# A nanobody against a carboxypeptidase regulatory-like domain protein

Here is our target, a carboxypeptidase regulatory-like domain protein: MAKTWLFAALLAFAFVGGCLNQEVSSEKGFLEGKVTIGPICPVERPDVPCPVPPEAYEARKVLVYAADKTNLVAEVHIDNSTGMYQTQLSPGVYVVDVTHSGVGGARSLPAQVTVESNKTVILDIDVDTGIR

And here is the nanobody we start from: QVQLVESGGGLVQAGGSLRLSCAASRSISSINTVGWYRQAPGKQRELVADISMLDRADYADSVKGRFTIARDNAKNTAYLQMNSLKPEDTAVYYCNAYDTNSKDPDLWGQGTQVTVSS

Predicted complex (target, then binder):
């Protein structure tokens, strides 16, 4: 009876060499950030609100490509009330972009990020609509 | 950080072609965007074409179907193939790179003159 436990423990240790929870030896990390979109109105006034409409967020997704730059591994929805996005990713190098619409762009994208196990990469994205 | 050198400009007759090159001092595979702007005398500088790290190309409407942008990461060079040139394409063409890994991310070459005669 004790020997069978040792056998099971040895199998567990064999996988702990890479990590105890080994499909998690590449334990997930996180990519998150805030998408800001603007200007929305040609003229901004302090007493006339010009909020980002939910449709502006819904028109866009955060795109995550593998290091080969061709394999799309995630399409991440943007919360249409907060502009926040979040996803889990295996550790590795990725290229992050935002979907291209006919209006505006993000000059900082595409961008390379490195995701590490149990860590969060913050990548904020500013979409310039070009409205002036 | 990154230095950009344009070449391939010159004088050409309308309907002709030119190929501009932008050689970078380091790898362009991780630069966010490389492209060309142009400025004619008395006009504002305008985007002509750019190509992203993901090989997505964008063009000004005035050049779509006539100009093609490409990058060659092995040579650290971006190219602008300009076909069916018109006198209206006459300008100084500037290579631009946007590189968020640089202190000054918005980098410019010195420019190359393109003159299209009728």
């Amino acid at each position: 009876m004790a020997k069978t436990w040792l056998f099971a423990a040895l199998l567990a240790f064999a996988f702990v060499g890479g990590c105890l929870n080994q499909e998690v030896s590449s334990e997930k990390g996180f990519l998150e950030g805030k998408v800001t979109i603007g200007p929305i109105c040609p003229v901004e006034r302090p007493d006339v609100p010009c909020p980002v409409p939910p449709e502006a967020y819904e028109a866009r997704k955060v795109l995550v490509y593998a290091a080969d730059k061709t394999n799309l591994v995630a399409e991440v929805h943007i919360d249409n009330s907060t502009g926040m996005y979040q996803t889990q990713l295996s550790p590795g190098v990725y290229v992050v972009d935002v979907t291209h619409s006919g209006v505006g762009g993000a000059r900082s994208l595409p961008a390379q990020v490195t995701v590490e196990s149990n860590k969060t990469v913050i990548l904020d994205i500013d979409v310039d609509t070009g409205i002036r | 950080q990154v230095q950009l050198v344009e070449s391939g400009g010159g004088l050409v007759q309308a309907g002709g072609s030119l190929r501009l090159s932008c050689a970078a001092s380091r790898s362009i595979s991780s630069i966010n965007t490389v492209g060309w702007y142009r400025q004619a005398p008395g006009k504002q500088r305008e985007l002509v074409a750019d190509i992203s790290m993901l090989d997505r190309a964008d063009y000004a409407d005035s050049v779509k179907g006539r100009f093609t942008i490409a990058r060659d990461n092995a040579k650290n060079t971006a190219y602008l193939q300009m076909n069916s040139l018109k006198p209206e394409d006459t300008a100084v063409y500037y290579c631009n790179a946007y590189d968020t890994n640089s202190k000054d991310p918005d980098l410019w070459g010195q420019g190359t003159q393109v003159t299209v005669s009728s």

Residues are numbered sequentially along each chain, with no antibody scheme. All the structures and binding effects we will see are estimates from computation, and only experiments could confirm them.

The site combines target strand residues, including Tyr65, Val95, Asp97 and Ala111, with loop residues, notably Lys69 and the stretch from Arg107 to Pro110. The nanobody's CDR1 reaches Lys69 and the backbone of that stretch, CDR2 lies over Val95 and Pro110, and CDR3 meets Arg107 and Ser108.

Every substitution is in the nanobody, and each mutant is compared with the baseline, the best design up to that point.

## CDR1 and the target's loops

We begin with Ser30Asn, which ranks higher than the starting design. The serine has no stable contact, whereas the asparagine hydrogen-bonds to the target's Lys69. Its longer side chain probably brings an acceptor within reach of the lysine. Asn30 joins the baseline.

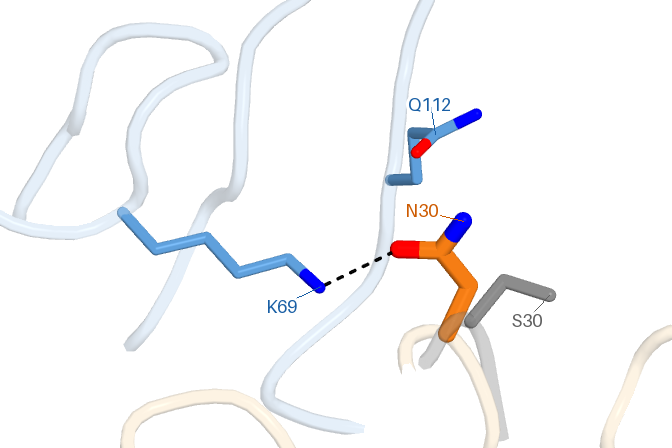
Ser30Asn beside target Lys69 and Gln112, with the old side chain in gray, the new one in orange and target residues in blue. These views use one predicted model apiece and draw its polar contacts as dashes; the discussion ignores those that don't recur across predictions.

Two positions along, Asn32Ile brings a large predicted loss. Asn32 hydrogen-bonds to the target backbone at Ser108 and Pro110, and with isoleucine the nanobody cannot be placed reliably. A branched hydrocarbon cannot make those bonds, which likely explains the result. We keep the asparagine.

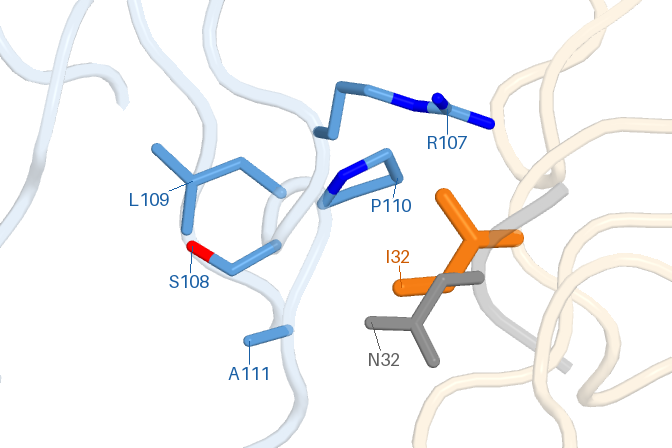
Asn32Ile next to the target stretch from Arg107 to Ala111.

Now take Asn30Ser with Thr33Ser: this mutant ranks about level with the baseline. Position 30 gives up its bond to the target's Lys69 and only grazes Gln112, while neither residue at 33 holds a contact. Ser33 might offset the lost bond, or that bond may be worth little; the contacts cannot tell us. The baseline stands.

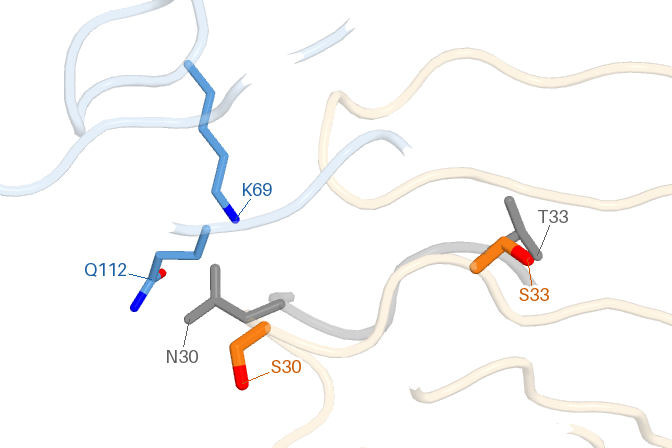
Asn30Ser and Thr33Ser, shown with target Lys69 and Gln112.

## CDR2 and the tip of CDR3

With Leu54Asn, the modelled interface deteriorates. Leucine nestles among the target's Tyr65, Lys69, Val95, Asp97 and Pro110, but asparagine touches only Lys69, and the nanobody's Met53 loses Val95. Nanobody Thr33 and Asp50 gain hydrogen bonds to the target backbone, apparently too little to repay the lost nonpolar packing. Leu54 stays.

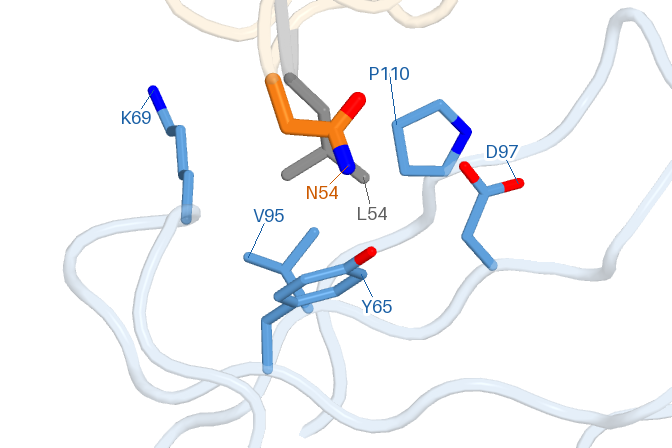
Leu54Asn among target Tyr65, Lys69, Val95, Asp97 and Pro110.

Over in CDR3, Ser102Arg comes out ahead in the prediction. Neither side chain makes a lasting contact with the target, so the contacts leave this gain unexplained. We carry Arg102 forward.

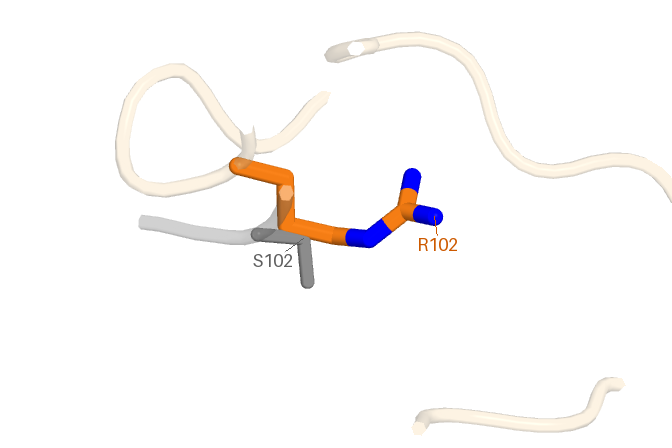
Ser102Arg, with no target residue near enough to be drawn.

Back in CDR2, Met53Tyr ranks far lower. Methionine lies against the target's Val95, Pro110 and Ala111, and the tyrosine mutant yields no trustworthy complex. A flexible, unbranched chain can mould itself to such a surface, where a broad, rigid ring probably cannot. We retain Met53.

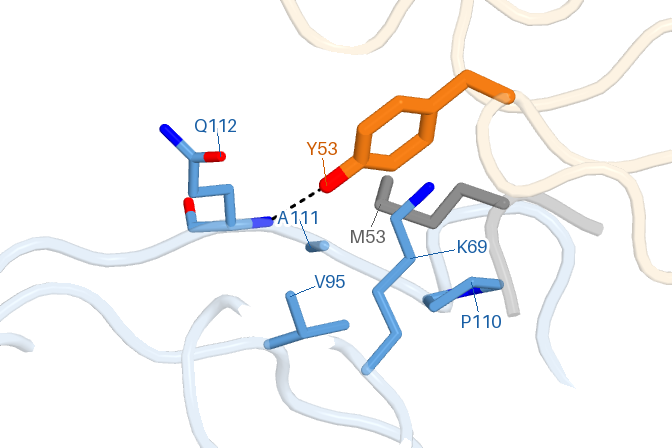
Met53Tyr near target Lys69, Val95, Pro110, Ala111 and Gln112.

## Around the target's Lys69

Asn30His gives a predicted loss. In the current baseline, Asn30 hydrogen-bonds to the target's Lys69 and Gln112; histidine holds neither. The nanobody's Ser29 also loses Lys69 and its Met53 loses Val95, while contacts appear at target Val103, Arg107 and Ser108. Perhaps the bulkier ring shifts the binder. Asn30 remains.

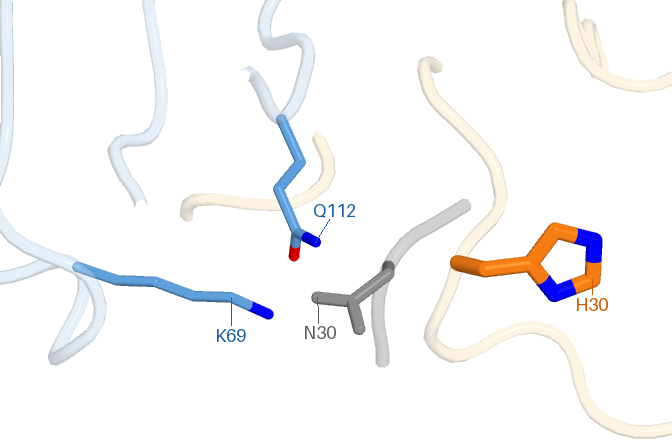
Asn30His facing target Lys69 and Gln112.

Pair Ser29Tyr with Asp50Glu, and the mutant comes out behind in the prediction. Tyr29 lacks the bond that the serine's backbone makes to the target's Lys69. Glu50, unlike the aspartate, reaches the target, touching Val103 and bonding to the Gly104 backbone. Meanwhile, nanobody Asn32, Met53 and Asn96 lose contacts with target Ser108, Val95 and Arg107, respectively. We cannot divide the blame, and we keep neither substitution.

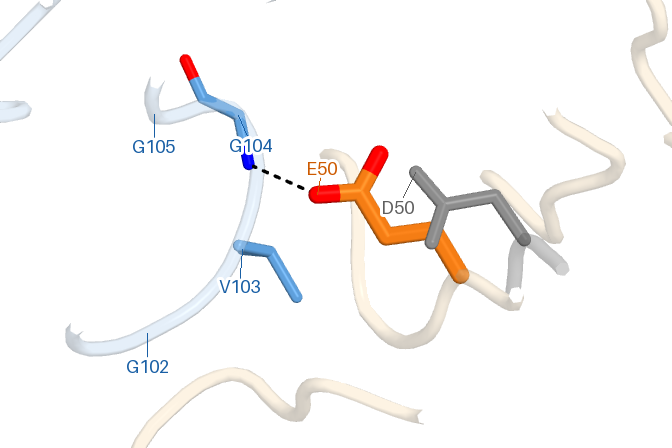
Asp50Glu alongside the target stretch from Gly102 to Gly105.

For Ser29Glu together with Ala57Thr, the modelled interface improves. Glu29 preserves the bond from its backbone to the target's Lys69, and position 57, in CDR2, has no settled contact before or after. A negative charge near the lysine is a plausible help, but neither substitution is tested alone. Both enter the baseline.

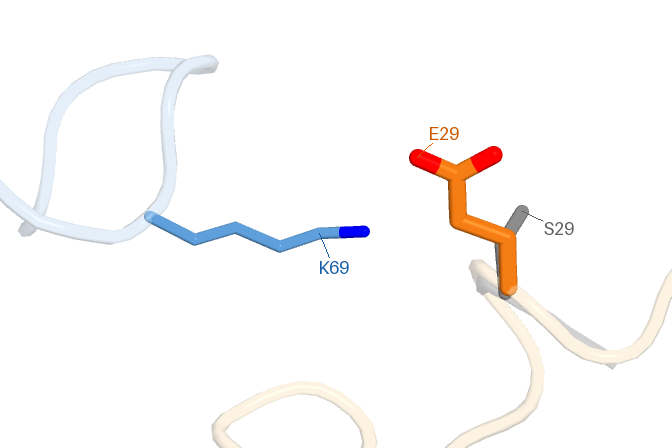
Ser29Glu beside target Lys69.

## The patch around Val95 and Pro110

Glu29Leu combined with Leu54Ile produces a large predicted loss. The baseline bonds to the target's Lys69 through position 29 and fills the patch around Val95 and Pro110 with Leu54, while the mutant has no dependable placement. Removing the charge could matter, as could isoleucine's branching close to the backbone. Both are dropped.

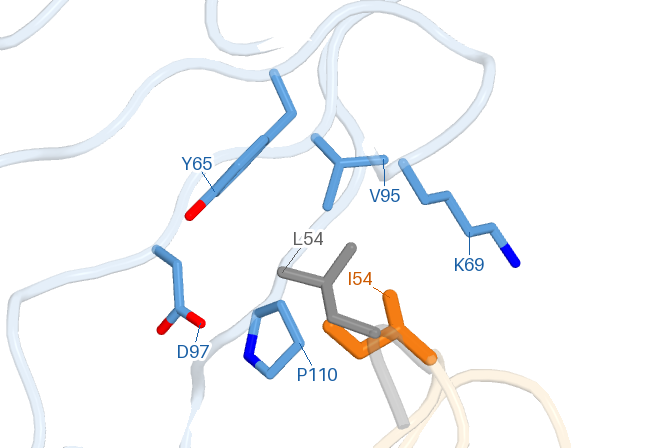
Leu54Ile against target Tyr65, Lys69, Val95, Asp97 and Pro110.

On its own, Leu54Ala ranks far below the baseline. Again the prediction finds no convincing complex. Alanine is nonpolar, but a methyl group is presumably too short to span the target surface from Tyr65 to Pro110. Taken with the asparagine mutant, this suggests that both size and nonpolar character count, and Leu54 stays.

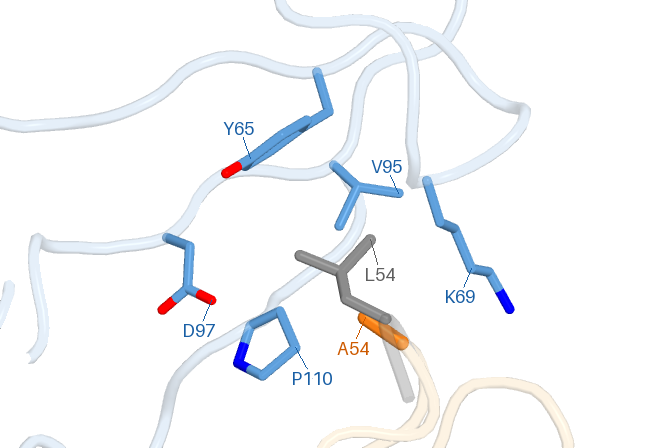
Leu54Ala, shown with target Tyr65, Lys69, Val95, Asp97 and Pro110.

With Asn30Asp and Met53Leu, the modelled interface deteriorates sharply. Leu53 keeps methionine's packing against the target's Val95, Pro110 and Ala111, adds Gln112, and trades packing on Lys69 for a bond from its own backbone. Asp30 merely brushes Gln112, and both it and nanobody Glu29 lose their bonds to Lys69. So an acid near a lysine does not guarantee a salt bridge. The lost bonds may contribute, but we cannot single out either substitution, and the baseline holds.

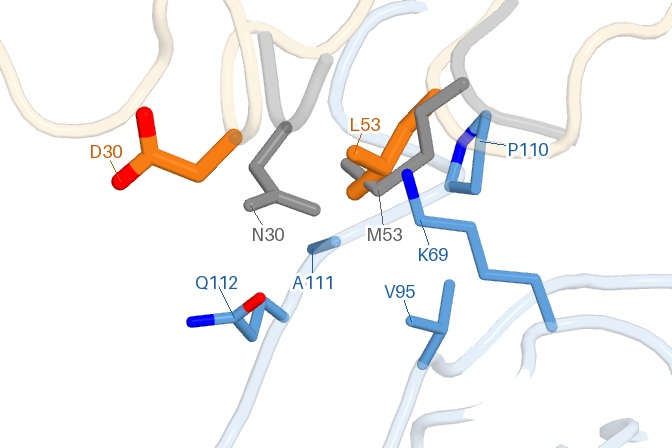
Met53Leu and Asn30Asp near target Lys69, Val95, Pro110, Ala111 and Gln112.

## CDR3 and the neighbouring loops

Thr33Ser with Asn101Gln yields a predicted gain. Position 33 still has no persistent contact, and Gln101 just skims the target's Gln112, where the asparagine held nothing. That hardly explains the gain. We have seen Ser33 only in pairs, so neither substitution gets the credit, and both go forward.

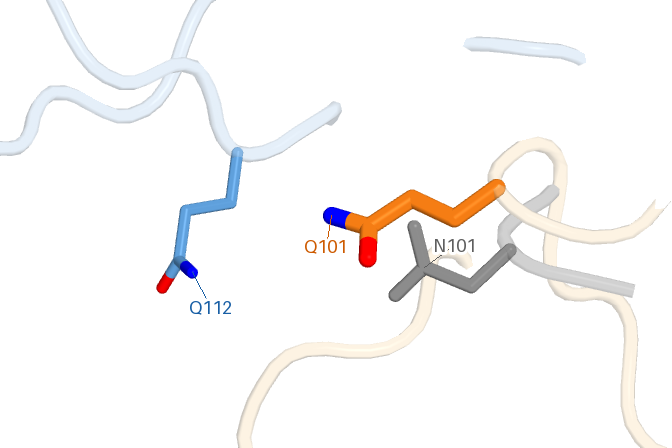
Asn101Gln near target Gln112.

Tyr98Gln comes out far behind in the prediction. The tyrosine rests against the target's Arg107, and glutamine replaces that packing with a hydrogen bond. Nanobody Tyr37 and Asn96 lose their own bonds to Arg107, and nanobody Arg71 comes close to the like-charged target Lys69. An aromatic face suits arginine's flat guanidinium group, and here it may hold that group in place for other partners. Tyr98 is retained.

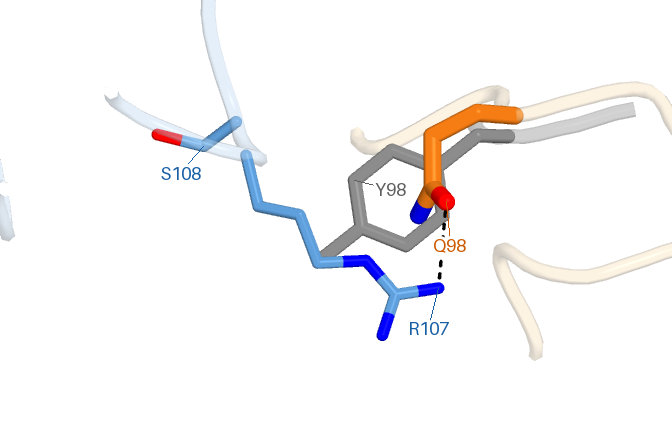
Tyr98Gln beside target Arg107 and Ser108.

In CDR2, Ser52Leu plus Leu54Ile ranks much lower. Ser52 and Leu54 both sit against the target's Pro110, and the mutant gives no reliable arrangement. Leucine may crowd the proline, or isoleucine may fit the patch poorly. Both mutants carrying Ile54 suffer large predicted losses, which casts suspicion on it without isolating it. We keep neither substitution.

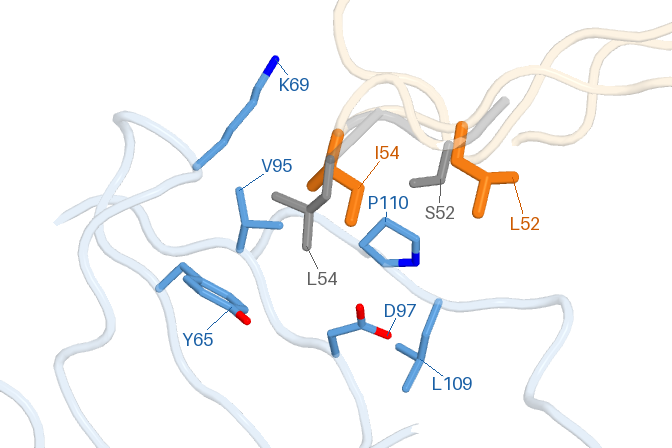
Leu54Ile and Ser52Leu, shown with target Tyr65, Lys69, Val95, Asp97, Leu109 and Pro110.

## The resulting interface

Our best design carries Ser29Glu, Ser30Asn, Thr33Ser, Ala57Thr, Asn101Gln and Ser102Arg: QVQLVESGGGLVQAGGSLRLSCAASRSIENINSVGWYRQAPGKQRELVADISMLDRTDYADSVKGRFTIARDNAKNTAYLQMNSLKPEDTAVYYCNAYDTQRKDPDLWGQGTQVTVSS

It ranks far higher than the start, and its interface is predicted with confidence. In this model, the nanobody's Glu29 forms a salt bridge with the target's Lys69.

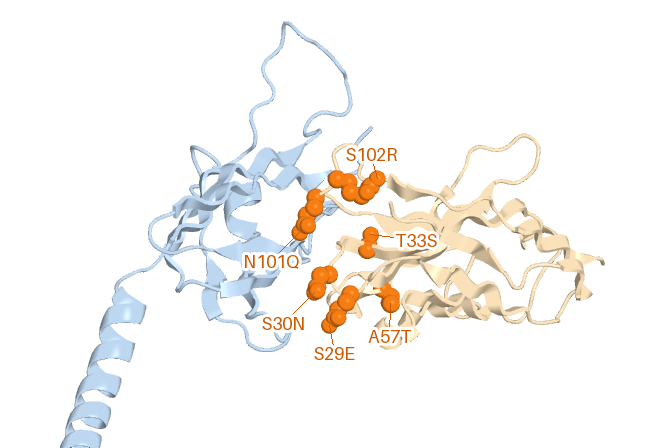
The whole final complex, with the target in pale blue, the nanobody in pale orange and side chains that differ from the start as orange spheres.

So what does this target want? Over the patch around its Val95 and Pro110, the predictions favor a flexible methionine at nanobody position 53 and a leucine at 54, with small Ser52 alongside. Beside them, nanobody Arg56, which we never vary, pairs with target Asp97 and hydrogen-bonds to His100.

The target's loops call for polar partners: Asn32 for the backbone at Ser108 and Pro110 and, more tentatively, Glu29 and Asn30 for Lys69. For target Arg107, the predictions favor the aromatic Tyr98, accompanied by hydrogen bonds from nanobody Tyr37 and Asn96 and a salt bridge from Asp106.

They argue against isoleucine at nanobody position 32, histidine at 30, a bulky ring at 53, a small or polar side chain at 54, and giving up the ring at 98. Above all, they favor preserving this central packing and its hydrogen bonds, since new contacts elsewhere do not make up for disturbing them in these mutants.